# Edits to an antibody Fv against a Mammaliicoccus sciuri helix-turn-helix transcriptional regulator

Target sequence, possibly one domain of the regulator: MSDISKRNEILKNKRERALMSQTDVSIKLNISLTSYSQKERGRRDFTESEMKALAKMFNCTLNDLFWEEKVHAEV

Starting Fv, with heavy (HC) and light (LC) chains each numbered sequentially: VH: EVQLQQSGAELVRAGSSVKMSCKASGYTFTNHGMNWVKQRPGQGLEWIGYINPRFGIIKYNEKFKGKTTLTVDKSSSTAYMQLRSLTSEDSAVYFCARNIGRGPGDVMDYWGQGTTLTVSS VL: DISMTQGTSSLSARLGDRVTISCRASQDIDNDLNWYQQKPDGTVSLLIYYTSNLQSGVPSRFSGSGSGTDYSLTISTLEQEDIATYFCQQRDNFPFTFGGGTKLEIK

A model of the two together, with the target as the first chain:
């Protein structure tokens, strides 16, 4: 499983634990249901404004949801 | 098991308003959104809108936005739809249908039995 | 709005026949296509979601296929209880729209 797959699971888990459907999030982001579904699955990228809205929606940081930094490679 | 029990048939005068109900049982009402659908005789199904009872998130089909108001009562596990300024075009069967996740998308998995509305002049 | 067209409004078939009901979207809906069954008493139930996934409790004689704009529902061996009207629905974008329905009858 790739690192992209792990990051997609983080958002999905946050949404499901919040008891929000993809319909709910798509309405709050003002995007189509298919657009949200594809972005949550990693098939399309979120815009910066969408990422900020998701972080606010789930009361976390952009890094909590989206950041993929290779910390070990730097240190 | 999961049941959506809708209110009984309505016969109302043109120009008036009506409020119909959809009582949920067999699941936690606030965990799922609710869709509303209109069916006129000889015409297909039209999606009216959606409400999430936990967060108050609402989306209307623009065709119905000035006609309808969707609300919920969490304490009674009941969703409501109000139709205003009734005309003969509003005579139809109205369904509520539970929204549930089936990643990659959501579906309407359980439907109420329908409420028949007849608008008289 | 995305329009959904079911090319046949009424279809007659014999018990045991293979029946296929078509549905066409006015644009690519990325397989976000559901099928619903409405029995003669008005009862509506979900059959198939996201083109080809059977809802729990739906007999395996039902199947769905398609992609892009063209989708179909197939009943491999028609049974008496399958007398109903079948609706497709897209959930690609709001408003969620339905096809006009296909009424299936036994001849």
């Amino acid at each position: 499983m790739s690192d992209i797959s792990k990051r997609n699971e983080i958002l999905k888990n946050k949404r499901e634990r919040a008891l929000m459907s993809q319909t709910d999030v798509s309405i709050k982001l003002n995007i189509s249901l298919t657009s949200y579904s594809q972005k949550e699955r990693g098939r399309r990228d979120f815009t910066e404004s969408e990422m900020k809205a998701l972080a606010k929606m789930f009361n976390c940081t952009l890094n909590d949801l989206f950041w993929e930094e290779k910390v070990h490679a730097e240190v | 098991e999961v049941q959506l029990q809708q209110s009984g048939a309505e016969l109302v005068r043109a120009g008036s308003s009506v409020k119909m109900s959809c009582k949920a049982s067999g699941y936690t009402f606030t965990n799922h959104g609710m869709n509303w659908v209109k069916q006129r005789p000889g015409q297909g199904l039209e999606w009216i809108g959606y409400i999430n009872p936990r967060f108050g998130i609402i989306k209307y089909n623009e065709k119905f936005k000035g006609k309808t108001t969707l609300t919920v009562d969490k304490s009674s596990s009941t969703a409501y739809m109000q139709l205003r300024s009734l005309t003969s075009e509003d005579s139809a069967v109205y369904f509520c249908a539970r929204n549930i996740g089936r990643g990659p998308g959501d579906v309407m998995d359980y439907w109420g039995q329908g409420t028949t509305l007849t608008v008289s002049s | 709005d995305i329009s959904m067209t079911q090319g046949t409004s009424s279809l007659s078939a014999r018990l045991g026949d293979r029946v296929t009901i078509s549905c066409r979207a006015s644009q690519d809906i990325d397989n976000d296509l559901n099928w619903y069954q409405q029995k003669p008493d008005g009862t509506v139930s979900l059959l198939i979601y996201y083109t080809s996934n059977l809802q729990s409790g739906v007999p395996s004689r039902f199947s769905g296929s398609g992609s892009g704009t063209d989708y179909s529902l197939t009943i491999s061996t028609l049974e008496q209880e399958d007398i109903a009207t079948y609706f497709c629905q897209q959930r690609d974008n709001f408003p969620f729209t339905f096809g006009g329905g296909t009424k299936l009858e036994i001849k």

All structures and outcomes were computational predictions, and none was measured in an assay.

## Round 1

Following the edits HC tyrosine 50 to aspartate and LC aspartate 30 to glutamate, the binder was predicted to bind far less tightly than the starting design, which remained the running best. HC Tyr50, in CDR-H2, had packed against target Thr23, Asp24 and Ile27 and hydrogen-bonded to Asp24. LC Asp30, in CDR-L1, had contacted target Thr34 and Gln38. The variant could not be placed reliably. Swapping an aromatic ring for a carboxylate near target Asp24 plausibly cost packing and added repulsion, but the two edits were not separated.

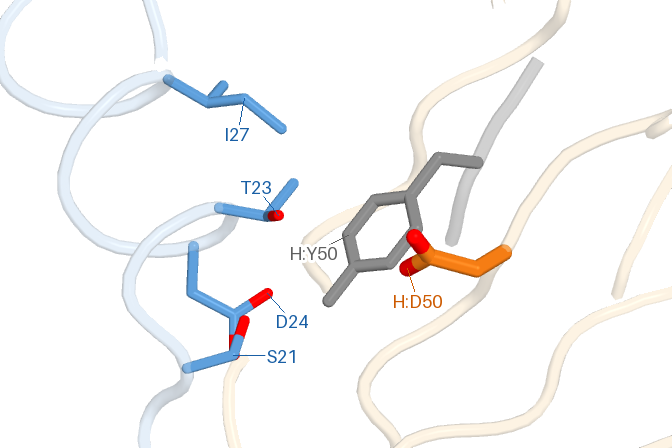
HC tyrosine 50 to aspartate, with the old side chain gray, the new one orange and target Ser21, Thr23, Asp24 and Ile27 blue. The close-ups each come from a single predicted structure, whose polar contacts are dashed; the text follows the consensus of the predictions, so the two can differ.

## Round 2

Changing HC phenylalanine 55 to lysine greatly weakened predicted binding, and the edit was dropped. The CDR-H2 ring had rested on target Met20, whereas the variant had no dependable binding mode. A flexible, charged side chain was probably a poor substitute for a flat, nonpolar face against methionine.

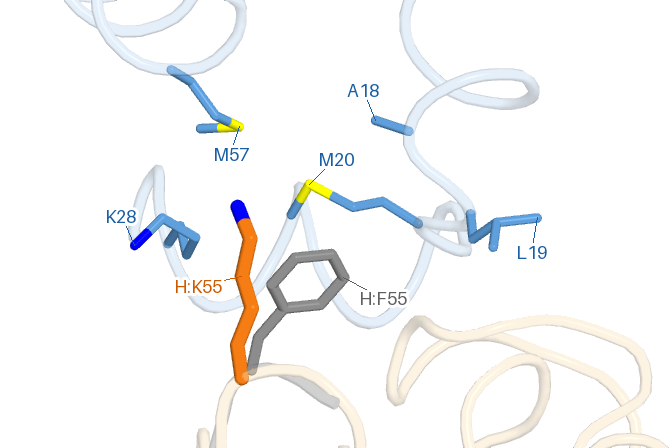
HC phenylalanine 55 to lysine, overlaid on the earlier pose, with target Ala18, Leu19, Met20, Lys28 and Met57.

## Round 3

LC phenylalanine 94 to glutamine was strongly unfavorable for predicted binding and was not retained. In CDR-L3, the phenylalanine had packed against target Thr23 and Ile27, while glutamine only grazed Ser26 and Ile27. The polar amide apparently failed to replace the hydrophobic cover that the ring had given this helix.

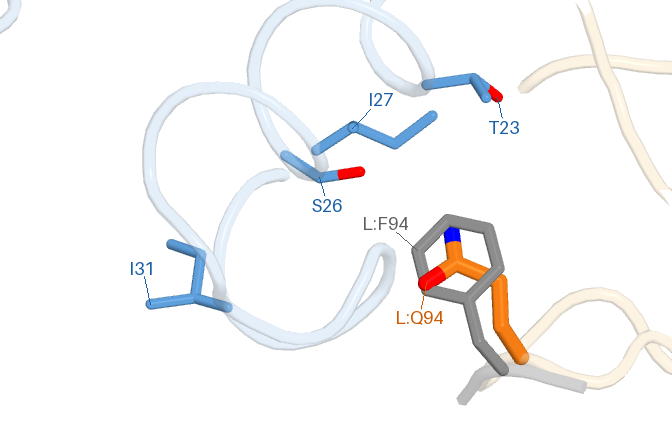
LC phenylalanine 94 to glutamine, with target Thr23, Ser26, Ile27 and Ile31.

## Round 4

With HC asparagine 52 to isoleucine and HC aspartate 106 to tyrosine, modelled engagement of the target waned sharply, and both edits were discarded. HC Asn52, in CDR-H2, had hydrogen-bonded to target Asp24. HC Asp106, in CDR-H3, had bonded to target Ser21 and Thr23, including the Thr23 backbone. No credible pose emerged. Isoleucine has no side-chain donor and tyrosine is much larger than aspartate, so either could have disrupted this polar cluster.

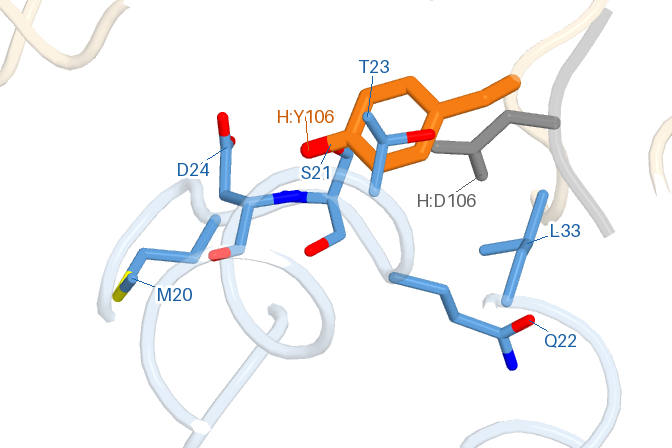
HC aspartate 106 to tyrosine, overlaid on the earlier pose, with target Met20 through Asp24 and Leu33.

## Round 5

Following HC aspartate 106 to serine, the binder was expected to bind far less tightly, so the running best stood. The hydrogen bonds to target Ser21 and Thr23 gave way to an uncertain pose. Since even a small polar replacement fared badly on its own, the position seemed to need the carboxylate, which can accept bonds from hydroxyls and a backbone amide at once.

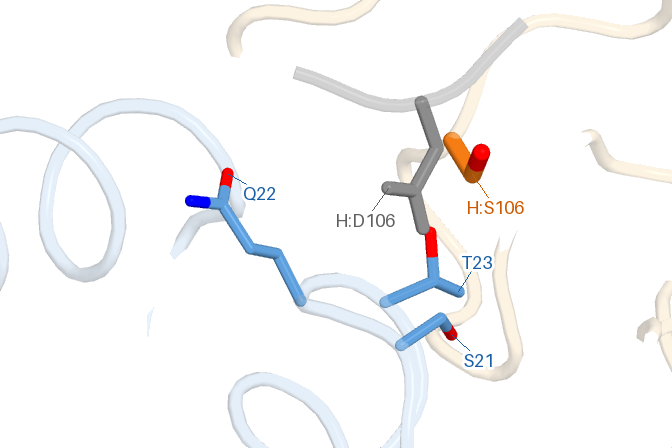
HC aspartate 106 to serine, overlaid on the earlier pose, with target Ser21, Gln22 and Thr23.

## Round 6

LC aspartate 30 to serine left predicted binding about as it was and was not adopted. Aspartate had packed on target Thr34 and hydrogen-bonded to Gln38, and the shorter serine only brushed both. Those contacts therefore appeared to contribute little net benefit.

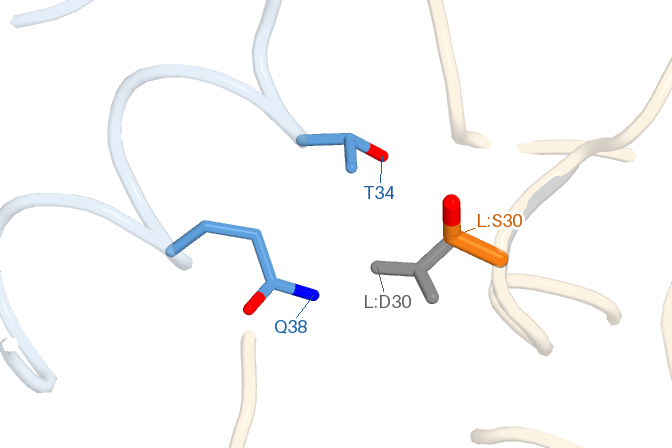
LC aspartate 30 to serine, with target Thr34 and Gln38.

## Round 7

Together, HC phenylalanine 55 to tyrosine and HC glycine 101 to serine were favorable for predicted binding, and the variant became the running best. Tyrosine preserved the packing on target Met20 and added packing on Ala18 and a hydrogen bond to its backbone. In CDR-H3, HC Gly101 had made no consistent contact, but serine bonded to the target Gln22 backbone. HC Asn31 also came to pack on target Leu19, and HC Asp106 on target Gln22. Each new hydroxyl found a backbone partner, although neither edit could be credited alone.

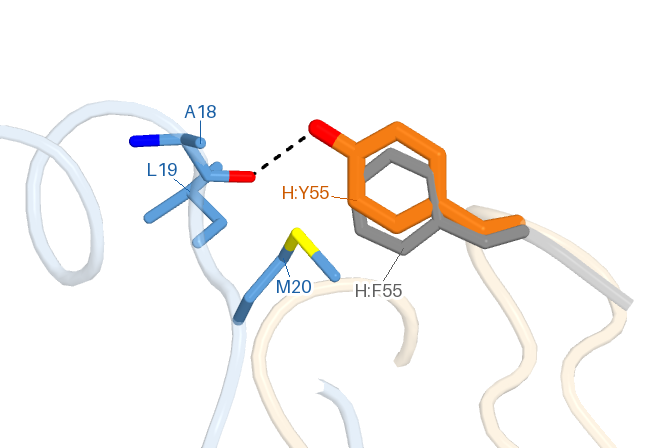
HC phenylalanine 55 to tyrosine, with target Ala18, Leu19 and Met20.

## Round 8

In the HC isoleucine 57 to aspartate variant, predicted engagement waned, and isoleucine was kept. This CDR-H2 residue had packed against target Asp24, Ile27 and Lys28. Aspartate formed a salt bridge with Lys28 but lost the other two contacts. The ion pair apparently did not repay the lost packing, and the charge of target Asp24 may also have opposed it.

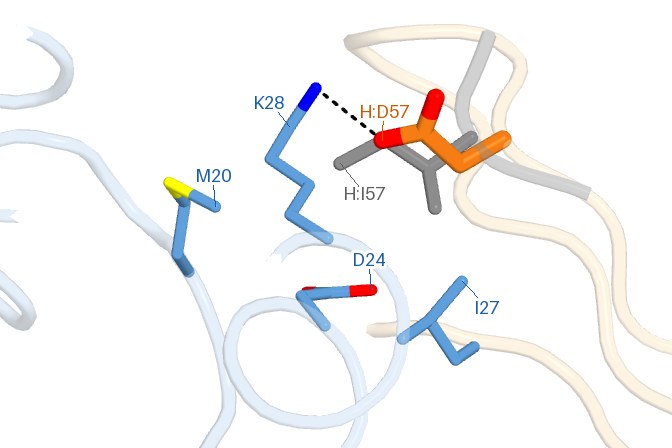
HC isoleucine 57 to aspartate, with target Met20, Asp24, Ile27 and Lys28.

## Round 9

Following LC aspartate 32 to glutamine, the binder was predicted to bind more tightly and became the running best. The CDR-L1 aspartate had hydrogen-bonded to target Thr34, whereas glutamine made only glancing contact with Leu33, Thr34 and Ser37. Nearby, LC Asp30 gained a salt bridge with target Arg41. The glutamine's own contacts did not explain the gain, which may have come from removing a charge or from adjustment of the loop.

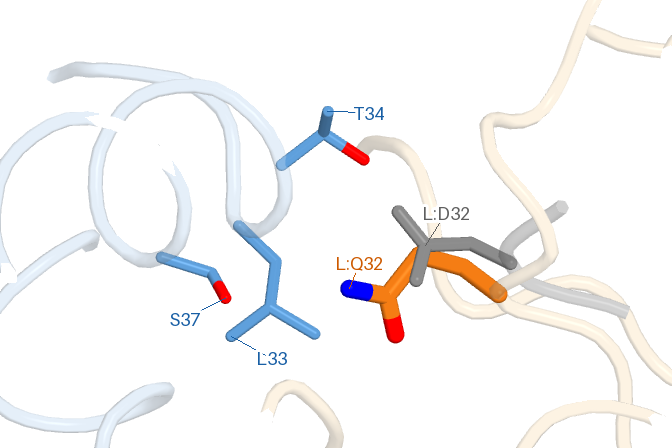
LC aspartate 32 to glutamine, with target Leu33, Thr34 and Ser37.

## Round 10

Combining HC tyrosine 55 to asparagine with HC proline 104 to valine greatly weakened modelled binding, and neither was retained. Asparagine lost the bond to the target Ala18 backbone and scarcely reached Met20. In CDR-H3, valine kept proline's backbone bond to target Ser37 but not its packing on Arg41. LC Tyr50 gained a hydrogen bond to target Arg41, while the LC Asp30 salt bridge and a backbone bond from LC Asp92 to target Thr34 disappeared. Losing the aromatic ring was a plausible cause, as in round 2, but the proline edit could have shared responsibility.

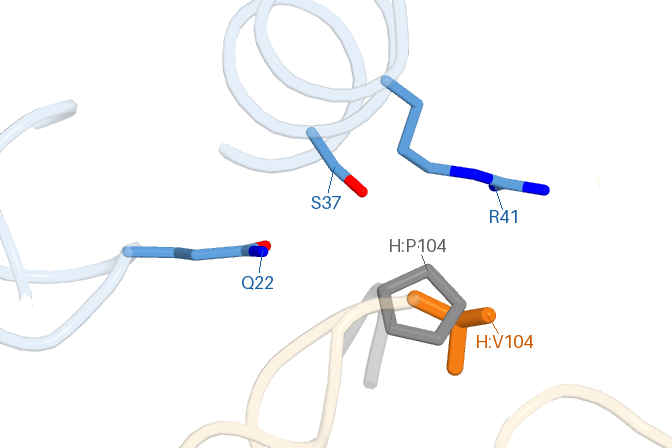
HC proline 104 to valine, with target Gln22, Ser37 and Arg41.

## Round 11

LC phenylalanine 94 to leucine had essentially no effect on predicted binding, and the running best was unchanged. Packing moved from target Thr23 and Ile27 to Leu33. LC Asp92 also gained packing on target Thr34, and LC Asn93 a bond to the target Leu33 backbone. Set beside the glutamine of round 3, this suggested that hydrophobic bulk mattered here more than aromaticity.

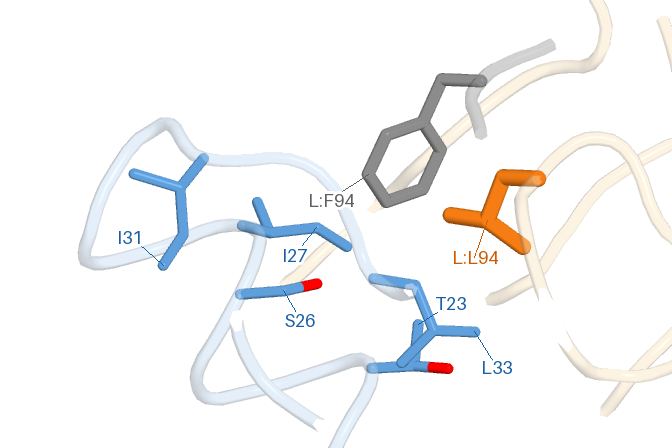
LC phenylalanine 94 to leucine, with target Thr23, Ser26, Ile27, Ile31 and Leu33.

## Round 12

With HC proline 104 to glutamine, computed engagement of the target declined, so proline stayed. Glutamine preserved both the backbone bond to target Ser37 and the packing on Arg41, although LC Asp30 lost its salt bridge to that arginine. The direct contacts did not account for the decline. Proline restricts the backbone and may have held CDR-H3 in a suitable shape, which would also fit round 10.

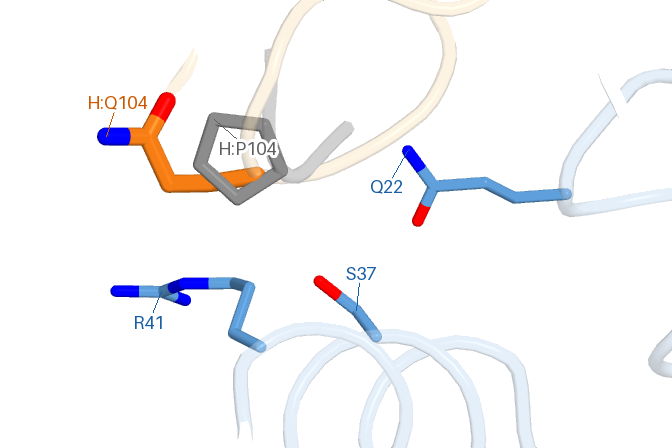
HC proline 104 to glutamine, with target Gln22, Ser37 and Arg41.

## Round 13

Following LC phenylalanine 96 to arginine, the binder was expected to bind far less tightly, and the edit was rejected. The CDR-L3 phenylalanine had only lightly touched target Thr23 in the running best, and arginine formed a hydrogen bond to it. That added contact did not explain the loss. This position typically lies where the two antibody chains meet, so burying a charge there may have disturbed the binding site.

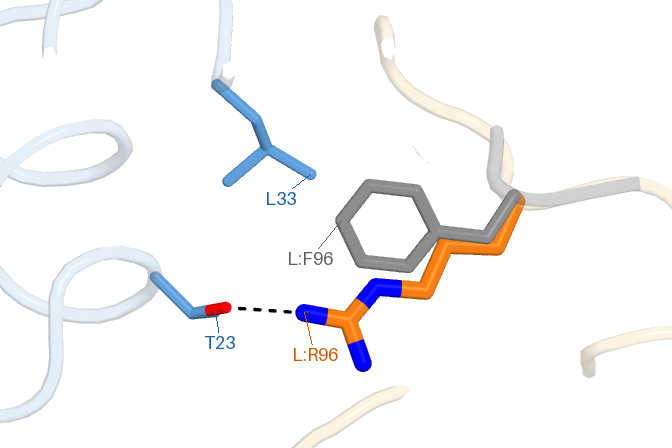
LC phenylalanine 96 to arginine, with target Thr23 and Leu33.

## Round 14

Lengthening HC asparagine 99 to glutamine weakened predicted binding, and asparagine was kept. This CDR-H3 residue had only skimmed target Ser21 and Thr23. Glutamine packed on Thr23 and hydrogen-bonded to it, and HC Tyr55 gained packing on target Ala18. Again, added contacts did not track the outcome. The extra methylene may have crowded a threonine already bonded to HC Asp106 and LC Arg91.

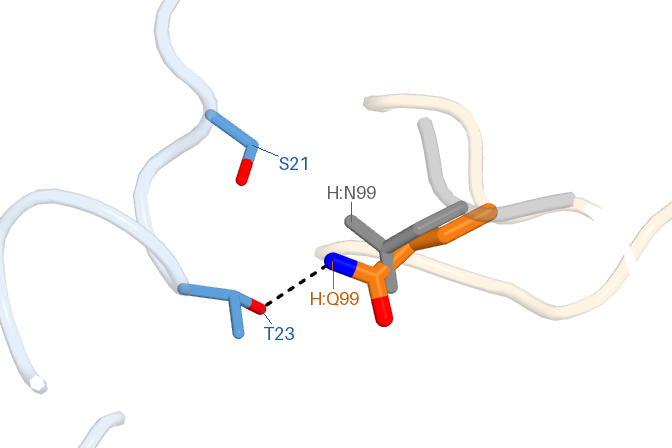
HC asparagine 99 to glutamine, with target Ser21 and Thr23.

## Round 15

LC aspartate 30 to asparagine was favorable for predicted binding and was carried forward into the running best. Asparagine still packed on target Thr34 but gave up the hydrogen bond to Gln38 and the salt bridge to Arg41. LC Phe94 gained packing on target Ser26, and LC Asp92 lost a backbone bond to target Thr34. The contacts offered no clear explanation. A neutral amide may have kept the packing at a lower desolvation cost, whereas serine had shed both charge and packing in round 6. The result also argued against that salt bridge as the cause of the outcomes in rounds 9 and 12.

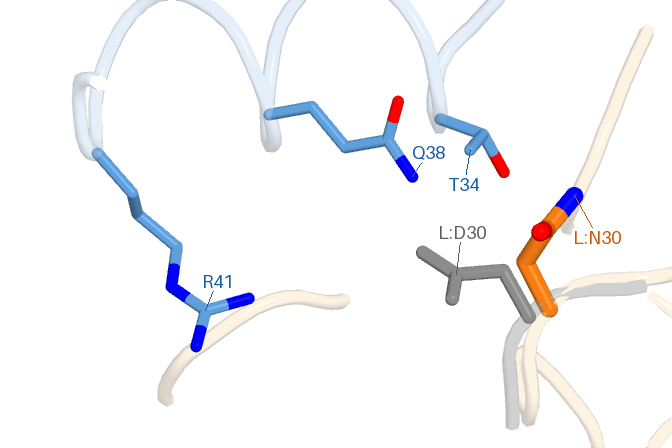
LC aspartate 30 to asparagine, with target Thr34, Gln38 and Arg41.

## Round 16

In the HC serine 101 to leucine variant, modelled engagement waned steeply, and serine was retained. Serine had packed on target Gln22 and bonded to its backbone, while leucine lay against Leu19 instead. LC Asp92 regained its backbone bond to target Thr34, but HC Tyr50 lost a hydrogen bond to target Ser21, HC Gly103 one to target Gln22, and HC Pro104 its packing on target Arg41. The bulky side chain probably displaced CDR-H3 from a site that had accommodated glycine and serine.

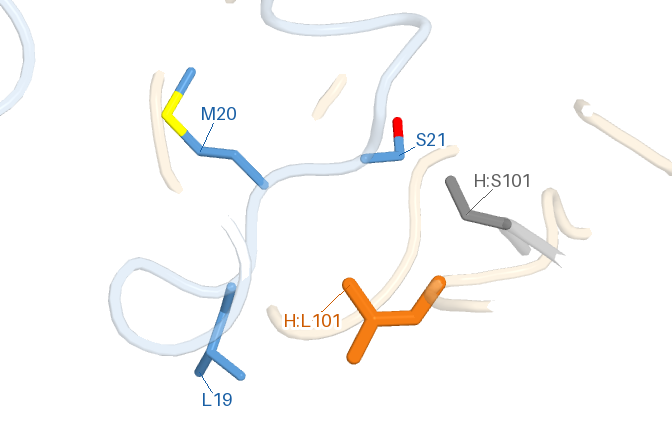
HC serine 101 to leucine, with the earlier binder overlaid on the new pose and target Leu19, Met20 and Ser21 drawn.

## Round 17

Following LC arginine 91 to tryptophan, the binder was predicted to bind far less tightly, and the running best stood. The CDR-L3 arginine had hydrogen-bonded to target Thr23. Tryptophan instead packed on target Leu33, which lost its contact with HC Asp106, while LC Asp92 gained a backbone bond to target Thr34. The rigid indole seemed to trade a useful polar bond for intrusion beside HC Asp106.

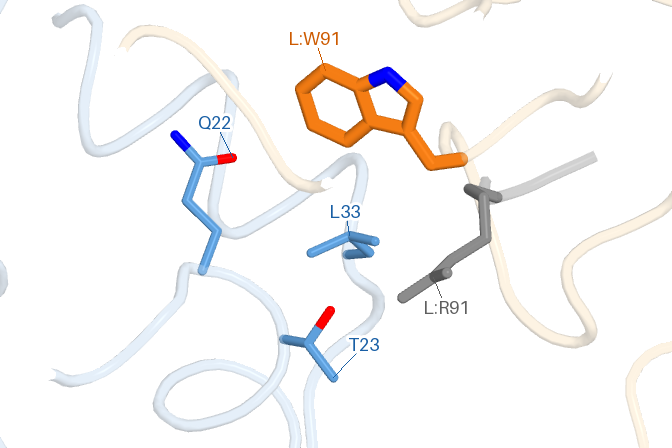
LC arginine 91 to tryptophan, with target Gln22, Thr23 and Leu33.

## Round 18

LC aspartate 92 to glycine left computed binding roughly as it was and was not adopted. The side-chain hydrogen bond to target Thr34 was replaced by one from the glycine backbone, and the main-chain bonds with target Leu33 and Thr34 persisted. This CDR-L3 position thus appeared to act mainly through its backbone.

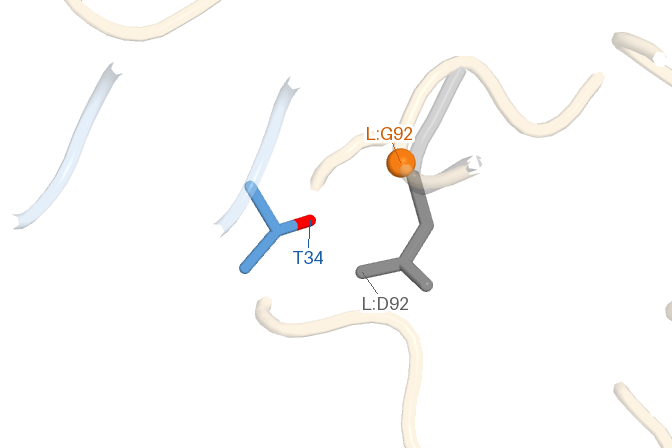
LC aspartate 92 to glycine, with target Thr34.

## Final design and target preferences

The best design overall came from round 15 and combined HC phenylalanine 55 to tyrosine, HC glycine 101 to serine, LC aspartate 32 to glutamine and LC aspartate 30 to asparagine. It had a confidently modelled interface and was predicted to bind far better than the starting design.

Final sequence: VH: EVQLQQSGAELVRAGSSVKMSCKASGYTFTNHGMNWVKQRPGQGLEWIGYINPRYGIIKYNEKFKGKTTLTVDKSSSTAYMQLRSLTSEDSAVYFCARNISRGPGDVMDYWGQGTTLTVSS VL: DISMTQGTSSLSARLGDRVTISCRASQDINNQLNWYQQKPDGTVSLLIYYTSNLQSGVPSRFSGSGSGTDYSLTISTLEQEDIATYFCQQRDNFPFTFGGGTKLEIK

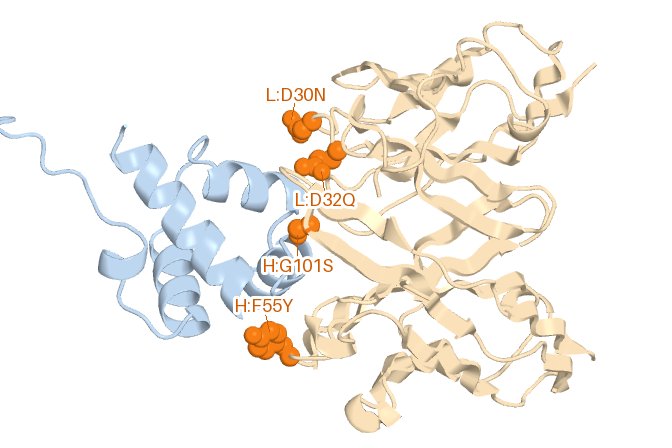
The whole final complex, with the target pale blue, the binder pale orange and side chains that differ from the start as orange spheres.

The predictions favored a closely fitted polar network around target Ser21, Gln22, Thr23 and Asp24. It drew on a carboxylate at HC 106, a small residue such as serine at HC 101 and arginine at LC 91, with proline at HC 104 probably shaping CDR-H3. HC Tyr50 and HC Asn52 bonded to target Asp24, although each was only changed alongside another edit.

Around this network, the predictions favored nonpolar cover: an aromatic ring at HC 55 over target Ala18 and Met20, isoleucine at HC 57 against target Ile27, and phenylalanine or leucine at LC 94. Near target Thr34, neutral amides at LC 30 and LC 32 were preferred to aspartates, while LC 92 needed little beyond its backbone.

The changes to avoid were charged or polar replacements for hydrophobic residues at HC 55, HC 57, LC 94 and LC 96, and added bulk at HC 99, HC 101 and LC 91. A new salt bridge or hydrogen bond was not enough to improve predicted binding when it displaced packing or appeared to crowd target Thr23.